A tryptophan on a strand, beside a loop that carries a valine and a proline, marks the binding site on this target, a bacteriophage protein from Mycobacteriaceae. The binder is a nanobody. All structures and effects here are computed rather than measured, and rest on how a model rates each predicted interface.

Target sequence: MQTPTEFRVWYTHQVPGKAWEQSVPDPATGQAILDAIYSVALFQFENNMIPDYANAGGVTYLDEDGNWYEYDPEDWV

Starting nanobody: QLQLVESGGGLVQAGGSMRLSCAASRNVKGFYVGWHRQAPGKQRELVAKIRKSETYYADSVKGRFTISRDNTKNTVYLQMNSLKVEDTAVYYCAAFDGVELDNYWGQGTQVTVSS

The two are predicted to dock like this:
């Protein structure tokens, strides 16, 4: 199987909602960014800085057909 | 393009139950799908969402509401039990595509809980 070379990370504080996204060099980097964002969001929620913790995020990859797909860590481990 | 159509709303007495349905025009297997509600004079709030097998519920409805889906019917459900007058609102189905980052909303269905 061919290994994707383009990855993005995305995050939104609530779904549905406008999402932030950023290119990353690999899926591990994308996941590390998400873990950090989730940790900050949880800290903010637990300290009453934001009203809820209903966020979402993920990593996507570009396939050779030119389409983006969800990166699921379980499919690649 | 994705169209969402809500159904199942109406009038119910407090303590009663009601099930809302959200029919999608195509497969939403990998989407976040959820229910929001807006009471008169209030901001729209997230009630519940589901993606694959992961669910979220607002604190105000935990233990009373259950979100589920039937992918063979492209339909997401909200089972609402032990309804309170405070649950009166227009309920909107919403979907989010985590690949294209697109958002979709239905037209809403009214739920009225009488005491």
């Amino acid at each position: 199987m061919q290994t994707p070379t383009e990855f993005r990370v995305w995050y939104t504080h609530q779904v549905p909602g406008k999402a932030w996204e950023q290119s990353v060099p690999d899926p591990a980097t994308g996941q590390a960014i998400l873990d950090a964002i989730y940790s900050v969001a949880l800290f903010q929620f637990e300290n009453n800085m934001i009203p809820d913790y209903a966020n979402a995020g993920g990593v996507t990859y570009l396939d050779e057909d030119g389409n983006w797909y969800e990166y699921d860590p379980e499919d690649w481990v | 393009q994705l169209q969402l159509v809500e159904s199942g709303g109406g009038l119910v007495q407090a303590g009663g139950s009601m099930r809302l349905s959200c029919a999608a025009s195509r497969n939403v297997k990998g989407f976040y799908v959820g229910w929001h509600r807006q009471a008169p004079g209030k901001q729209r709030e997230l009630v519940a969402k589901i993606r694959k097998s992961e669910t979220y519920y607002a604190d105000s409805v935990k233990g009373r509401f259950t979100i589920s889906r039937d992918n063979t019917k492209n339909t997401v459900y909200l089972q609402m039990n032990s309804l309170k007058v405070e649950d009166t609102a227009v309920y909107y189905c919403a979907a989010f595509d985590g690949v294209e980052l697109d958002n979709y909303w239905g037209q809403g269905t009214q739920v009225t809980v009488s005491s």

Residues are numbered sequentially along each chain, without an antibody numbering scheme. At the start, the binder's Tyr32 in CDR1 and Phe96 and Leu101 in CDR3 gather around that tryptophan, Trp10. Framework residues His36 and Trp105 meet the target's Pro16, while Arg51 and Lys52 in CDR2 form salt bridges with its Glu70. This design is the first running best.

The first step is Gly98→Pro in CDR3, and its predicted effect on binding is to improve it. Glycine makes a backbone hydrogen bond to target Trp10, whereas proline rests against that residue, and binder Tyr32 loses its own contact there. The compact ring may supply nonpolar surface while stiffening the loop. The mutation is carried forward.

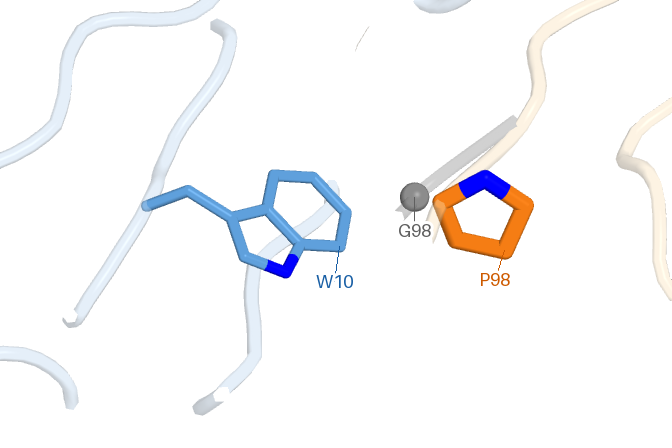
Gly98→Pro beside target Trp10, with the old residue in gray, the new one in orange and the target in blue. In every panel, a dashed line is a polar contact in that particular model; the discussion ignores those that don't recur across predictions.

Compared with the running best, the binder carrying Pro98→Glu shows a large loss of predicted affinity. Proline lies against target Trp10, but the variant cannot be placed reliably on the target. A longer, charged side chain probably suits this aromatic neighbor poorly. Pro98 stays.

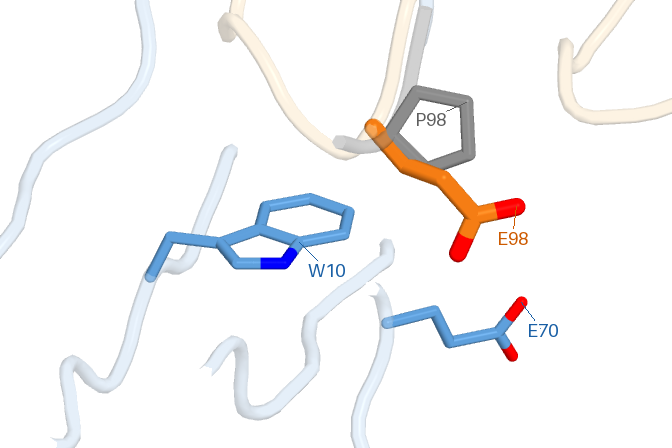
Pro98→Glu with target Trp10 and Glu70.

With Leu101→Trp in CDR3, the binder is predicted to hold the target far more loosely. Leucine fits among target Trp10, Ala19 and Glu21. The tryptophan variant yields no trustworthy arrangement, so crowding by its double ring is only an inference. Leucine is kept.

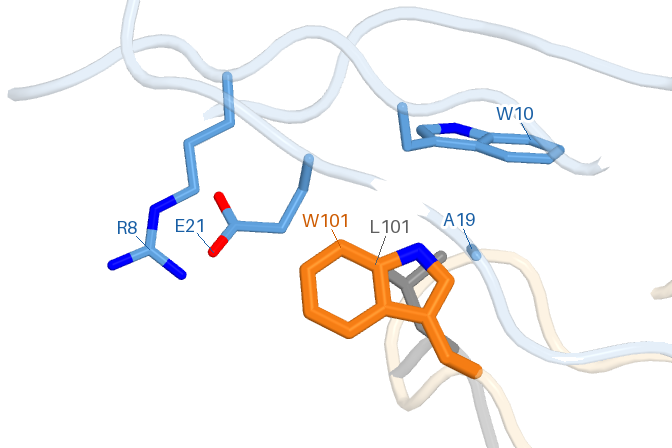
Leu101→Trp with target Arg8, Trp10, Ala19 and Glu21.

Phe96→Arg, also in CDR3, greatly weakens modelled binding. Phenylalanine spans target Trp10, Val15, Pro16 and Ala19, linking the strand to the loop. How the arginine variant would dock is uncertain, but a charge in this nonpolar patch is likely to be costly. Phe96 remains.

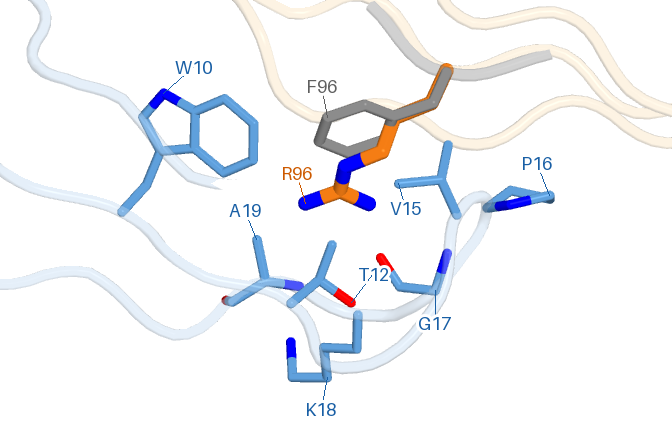
Phe96→Arg, laid onto the earlier design's pose, with target residues including Trp10, Val15, Pro16 and Ala19.

For Asn103→Asp, near the end of CDR3, predicted binding goes up. Asparagine touches target Pro16 and Gly17 and hydrogen bonds to the Gly17 backbone. Aspartate, nearly the same shape, lies against Gly17 and Lys18 and forms a salt bridge with the lysine, a plausible source of the gain.

Nearby, binder Tyr32 and Lys49 gain contact with target Pro16, and His36 trades packing against it for a hydrogen bond to its backbone. Binder Leu46 leaves target Gln14, and Lys49 loses its bond to the backbone of target Asn55. Asp103 joins Pro98 in the running best.

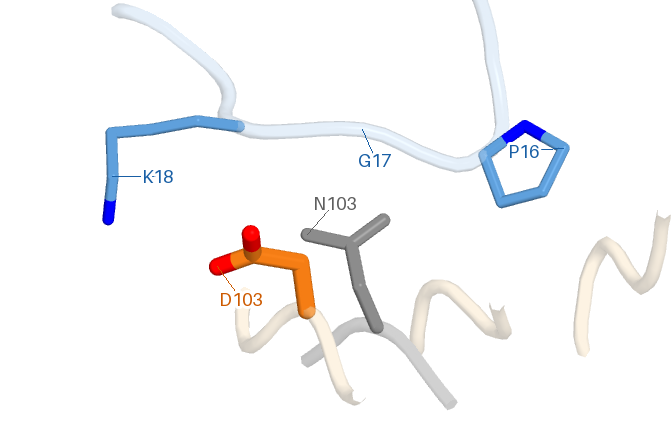
Asn103→Asp with target Pro16, Gly17 and Lys18.

Introducing Tyr56→Asn in CDR2 is expected to lower binding. Tyrosine leans on target Ala54, while asparagine finds no lasting partner, presumably because it is too short. Binder Lys49 also slips off target Pro16. The mutation is dropped.

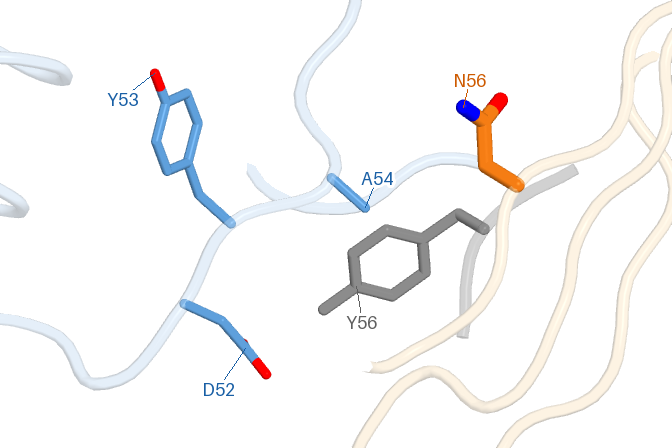
Tyr56→Asn with target Asp52, Tyr53 and Ala54.

What Val99→Pro in CDR3 does to predicted binding is reduce it. Both residues make a backbone hydrogen bond to target Arg8 and touch Trp68, and proline adds target Tyr69 and Glu70. The contacts therefore do not explain the loss, though proline may restrict the backbone unfavorably here. Valine stays.

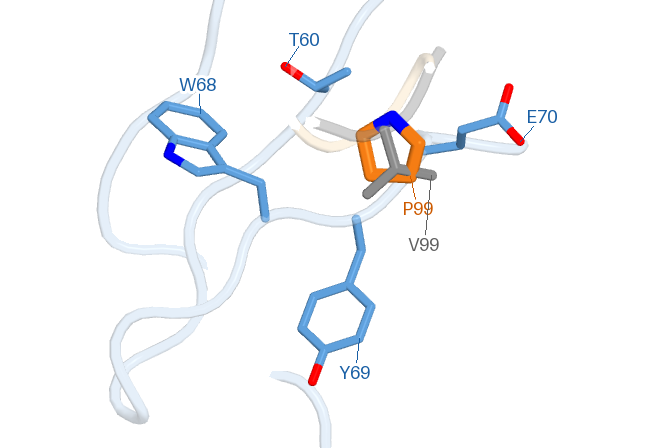
Val99→Pro with target Thr60, Trp68, Tyr69 and Glu70.

Against the running best, the Pro98→Leu variant shows a steep fall in computed affinity. Proline now touches target Trp10 and Glu70, whereas leucine leaves the docking unresolved. Since nonpolar leucine and charged glutamate both fare badly, this position seems to depend on compactness or backbone shape more than on polarity. Proline is retained.

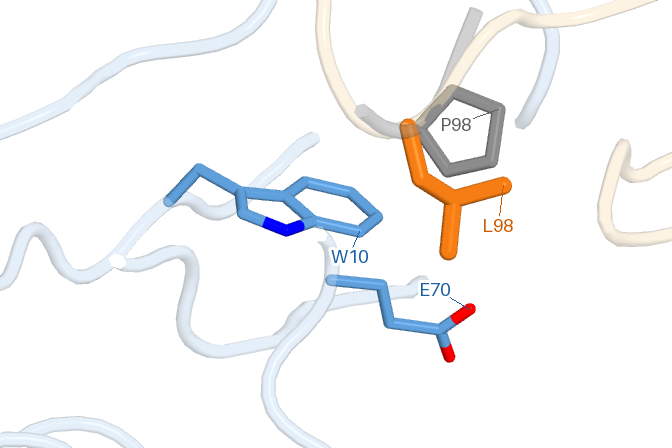
Pro98→Leu with target Trp10 and Glu70.

Once Lys49→Tyr is made in CDR2, the binder is predicted to bind about as before. Tyrosine preserves lysine's contacts with target Val15 and Pro16 but lacks its hydrogen bond to the Ala54 backbone, and binder Tyr32 parts from Pro16. These losses appear to be cheap, or else offset by the ring. The running best is unchanged.

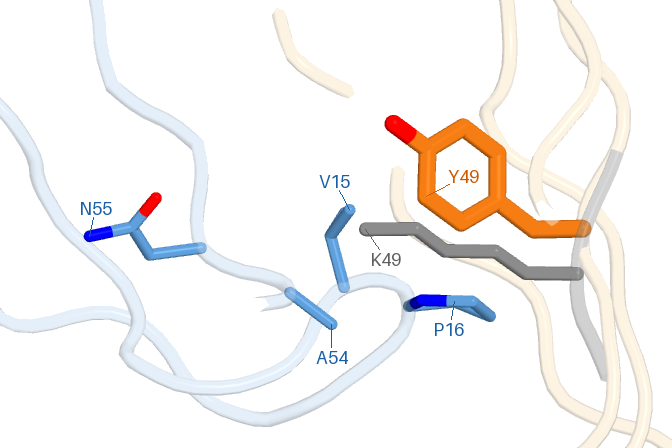
Lys49→Tyr with target Val15, Pro16, Ala54 and Asn55.

Lys29→Ser in CDR1 leaves modelled binding essentially unchanged. Neither side chain engages the target consistently, which probably explains the indifference. Binder Tyr32 again loses target Pro16 at no evident cost. The mutation is not carried forward.

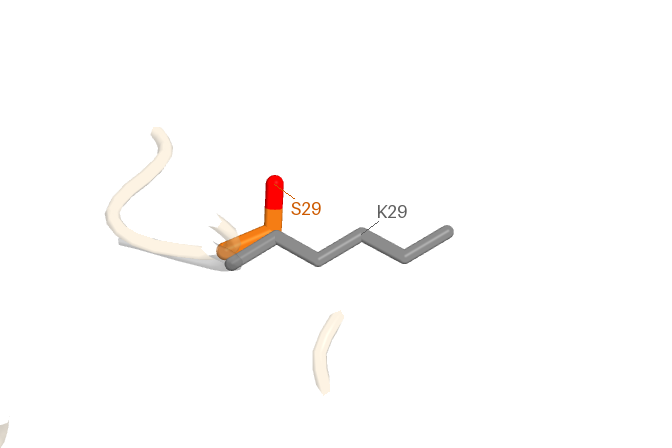
Lys29→Ser, with no target residue near enough to be drawn.

With Tyr56→His, predicted binding goes down. Histidine still touches target Ala54, so no lost partner accounts for the result. Taken with the asparagine step, it suggests that tyrosine's larger, less polar ring covers this spot better. Tyr56 is kept.

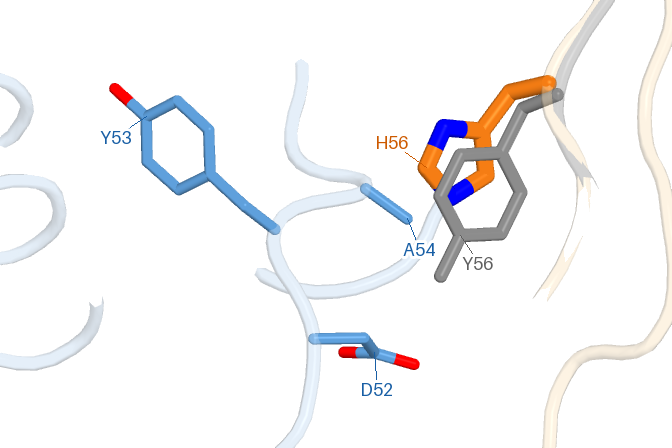
Tyr56→His with target Asp52, Tyr53 and Ala54.

Introducing Leu101→Gln is expected to lower binding sharply. In the running best, leucine sits among target Arg8, Trp10 and Glu21, and with glutamine no dependable complex emerges. Glutamine is close to leucine in size, which points to its polar amide as the likely trouble. Leucine stays.

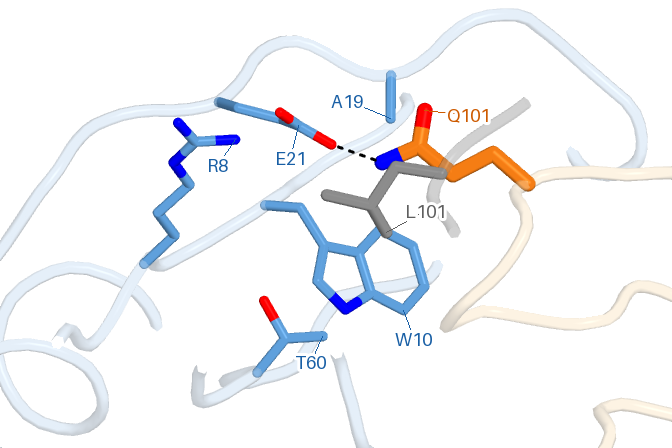
Leu101→Gln with target residues including Arg8, Trp10 and Glu21.

The computed effect of Leu101→Tyr on binding is to reduce it greatly. Leucine's fit against target Arg8, Trp10 and Glu21 again gives way to an uncertain placement. The three replacements together imply a space that needs both nonpolar character and moderate size, and Leu101 remains.

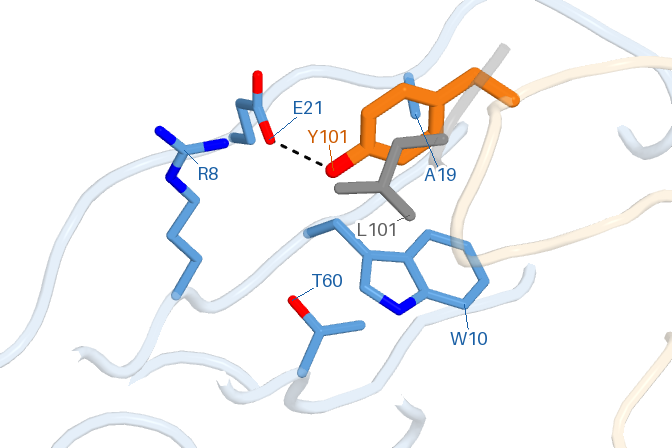
Leu101→Tyr with target Arg8, Trp10, Ala19, Glu21 and Thr60.

Relative to the running best, the binder carrying Asp103→Tyr shows a large loss of predicted affinity. Tyrosine still touches target Gly17 and Lys18 but cannot form the salt bridge. Binder His36 also shifts its hydrogen bond from the backbone of target Pro16 to that of Val15, while binder Tyr32 loses Pro16 and Lys49 loses Val15. Both the missing charge and the added bulk may contribute. Aspartate is kept.

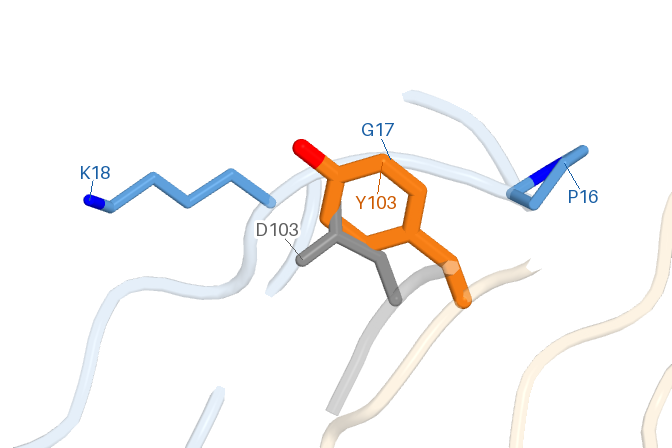
Asp103→Tyr with target Pro16, Gly17 and Lys18.

With Asp103→Glu in place, the binder is modelled as binding far more loosely. Glutamate keeps the charge, yet touches only target Gly17 and forms no salt bridge with Lys18. Target Pro16 also loses its hydrogen bond with binder His36 and its contacts with Tyr32 and Lys49. One extra methylene apparently puts the carboxylate out of position, so Asp103 stays.

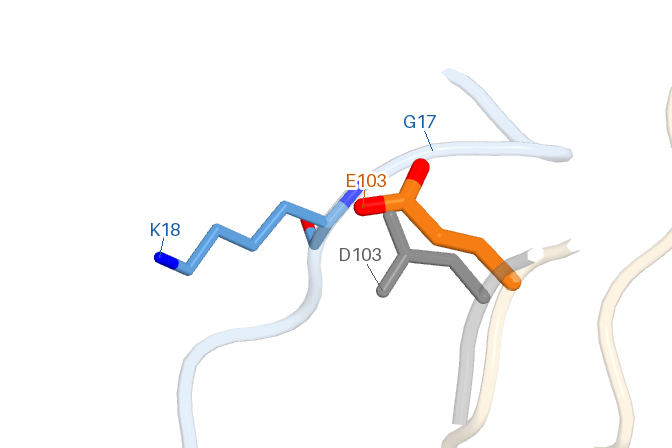
Asp103→Glu with target Gly17 and Lys18.

Lys49→Thr strengthens predicted binding. Threonine keeps the contacts with target Val15 and Pro16, and hydrogen bonds to the backbone of Val15 where lysine reached that of Ala54. Binder Leu46 regains target Gln14, while Tyr32 loses Pro16. Unlike lysine or tyrosine, this short side chain bonds to the same loop it rests on, which may seat that loop more snugly. The mutation is carried forward.

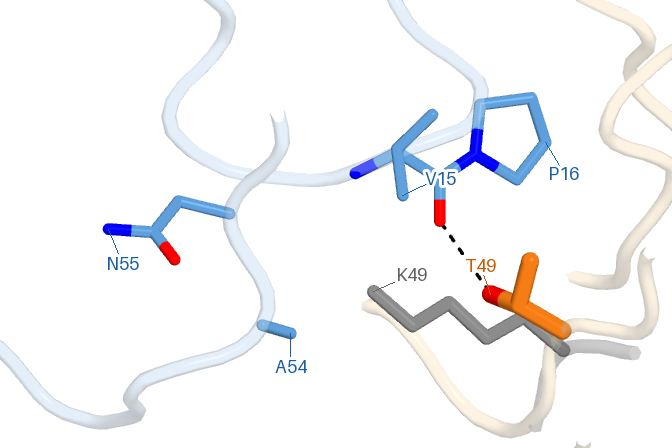
Lys49→Thr with target Val15, Pro16, Ala54 and Asn55.

The best design in the series carries Lys49→Thr + Gly98→Pro + Asn103→Asp. It ranks far above the start in predicted binding, and its interface is modelled with confidence.

Final nanobody: QLQLVESGGGLVQAGGSMRLSCAASRNVKGFYVGWHRQAPGKQRELVATIRKSETYYADSVKGRFTISRDNTKNTVYLQMNSLKVEDTAVYYCAAFDPVELDDYWGQGTQVTVSS

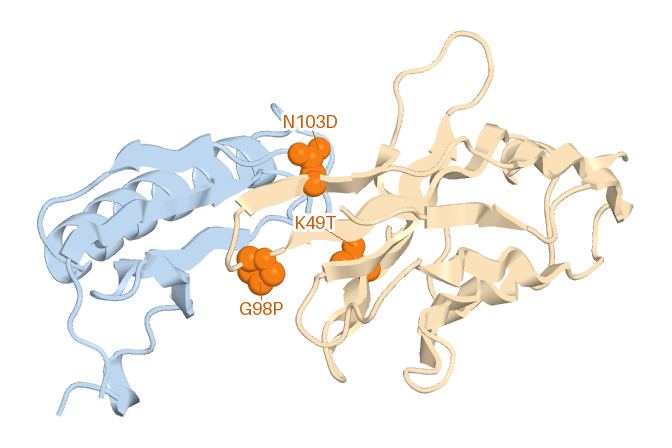
The whole final complex, with the target in pale blue, the binder in pale orange and the side chains that differ from the start as orange spheres.

The predictions favor a binder that covers target Trp10 and the Val15–Pro16 loop with closely fitted nonpolar side chains. In CDR3, that means phenylalanine at 96, compact proline at 98 and medium-sized leucine at 101, with valine at 99 against target Trp68. Along the target loop they favor short polar residues: threonine at binder position 49 for the Val15 backbone, and aspartate at 103 beside Lys18, although the final model shows that pair touching without the salt bridge. Binder Tyr56 on target Ala54 and binder Arg51 paired with target Glu70 extend the interface, though the arginine is never varied.

The predictions most strongly disfavor arginine at 96, longer side chains at 98 or 103, and bulky aromatic or polar residues at 101. Proline at 99 and smaller polar residues at 56 carry milder penalties. At this site, a side chain appears to need a matching size and shape as well as suitable chemistry.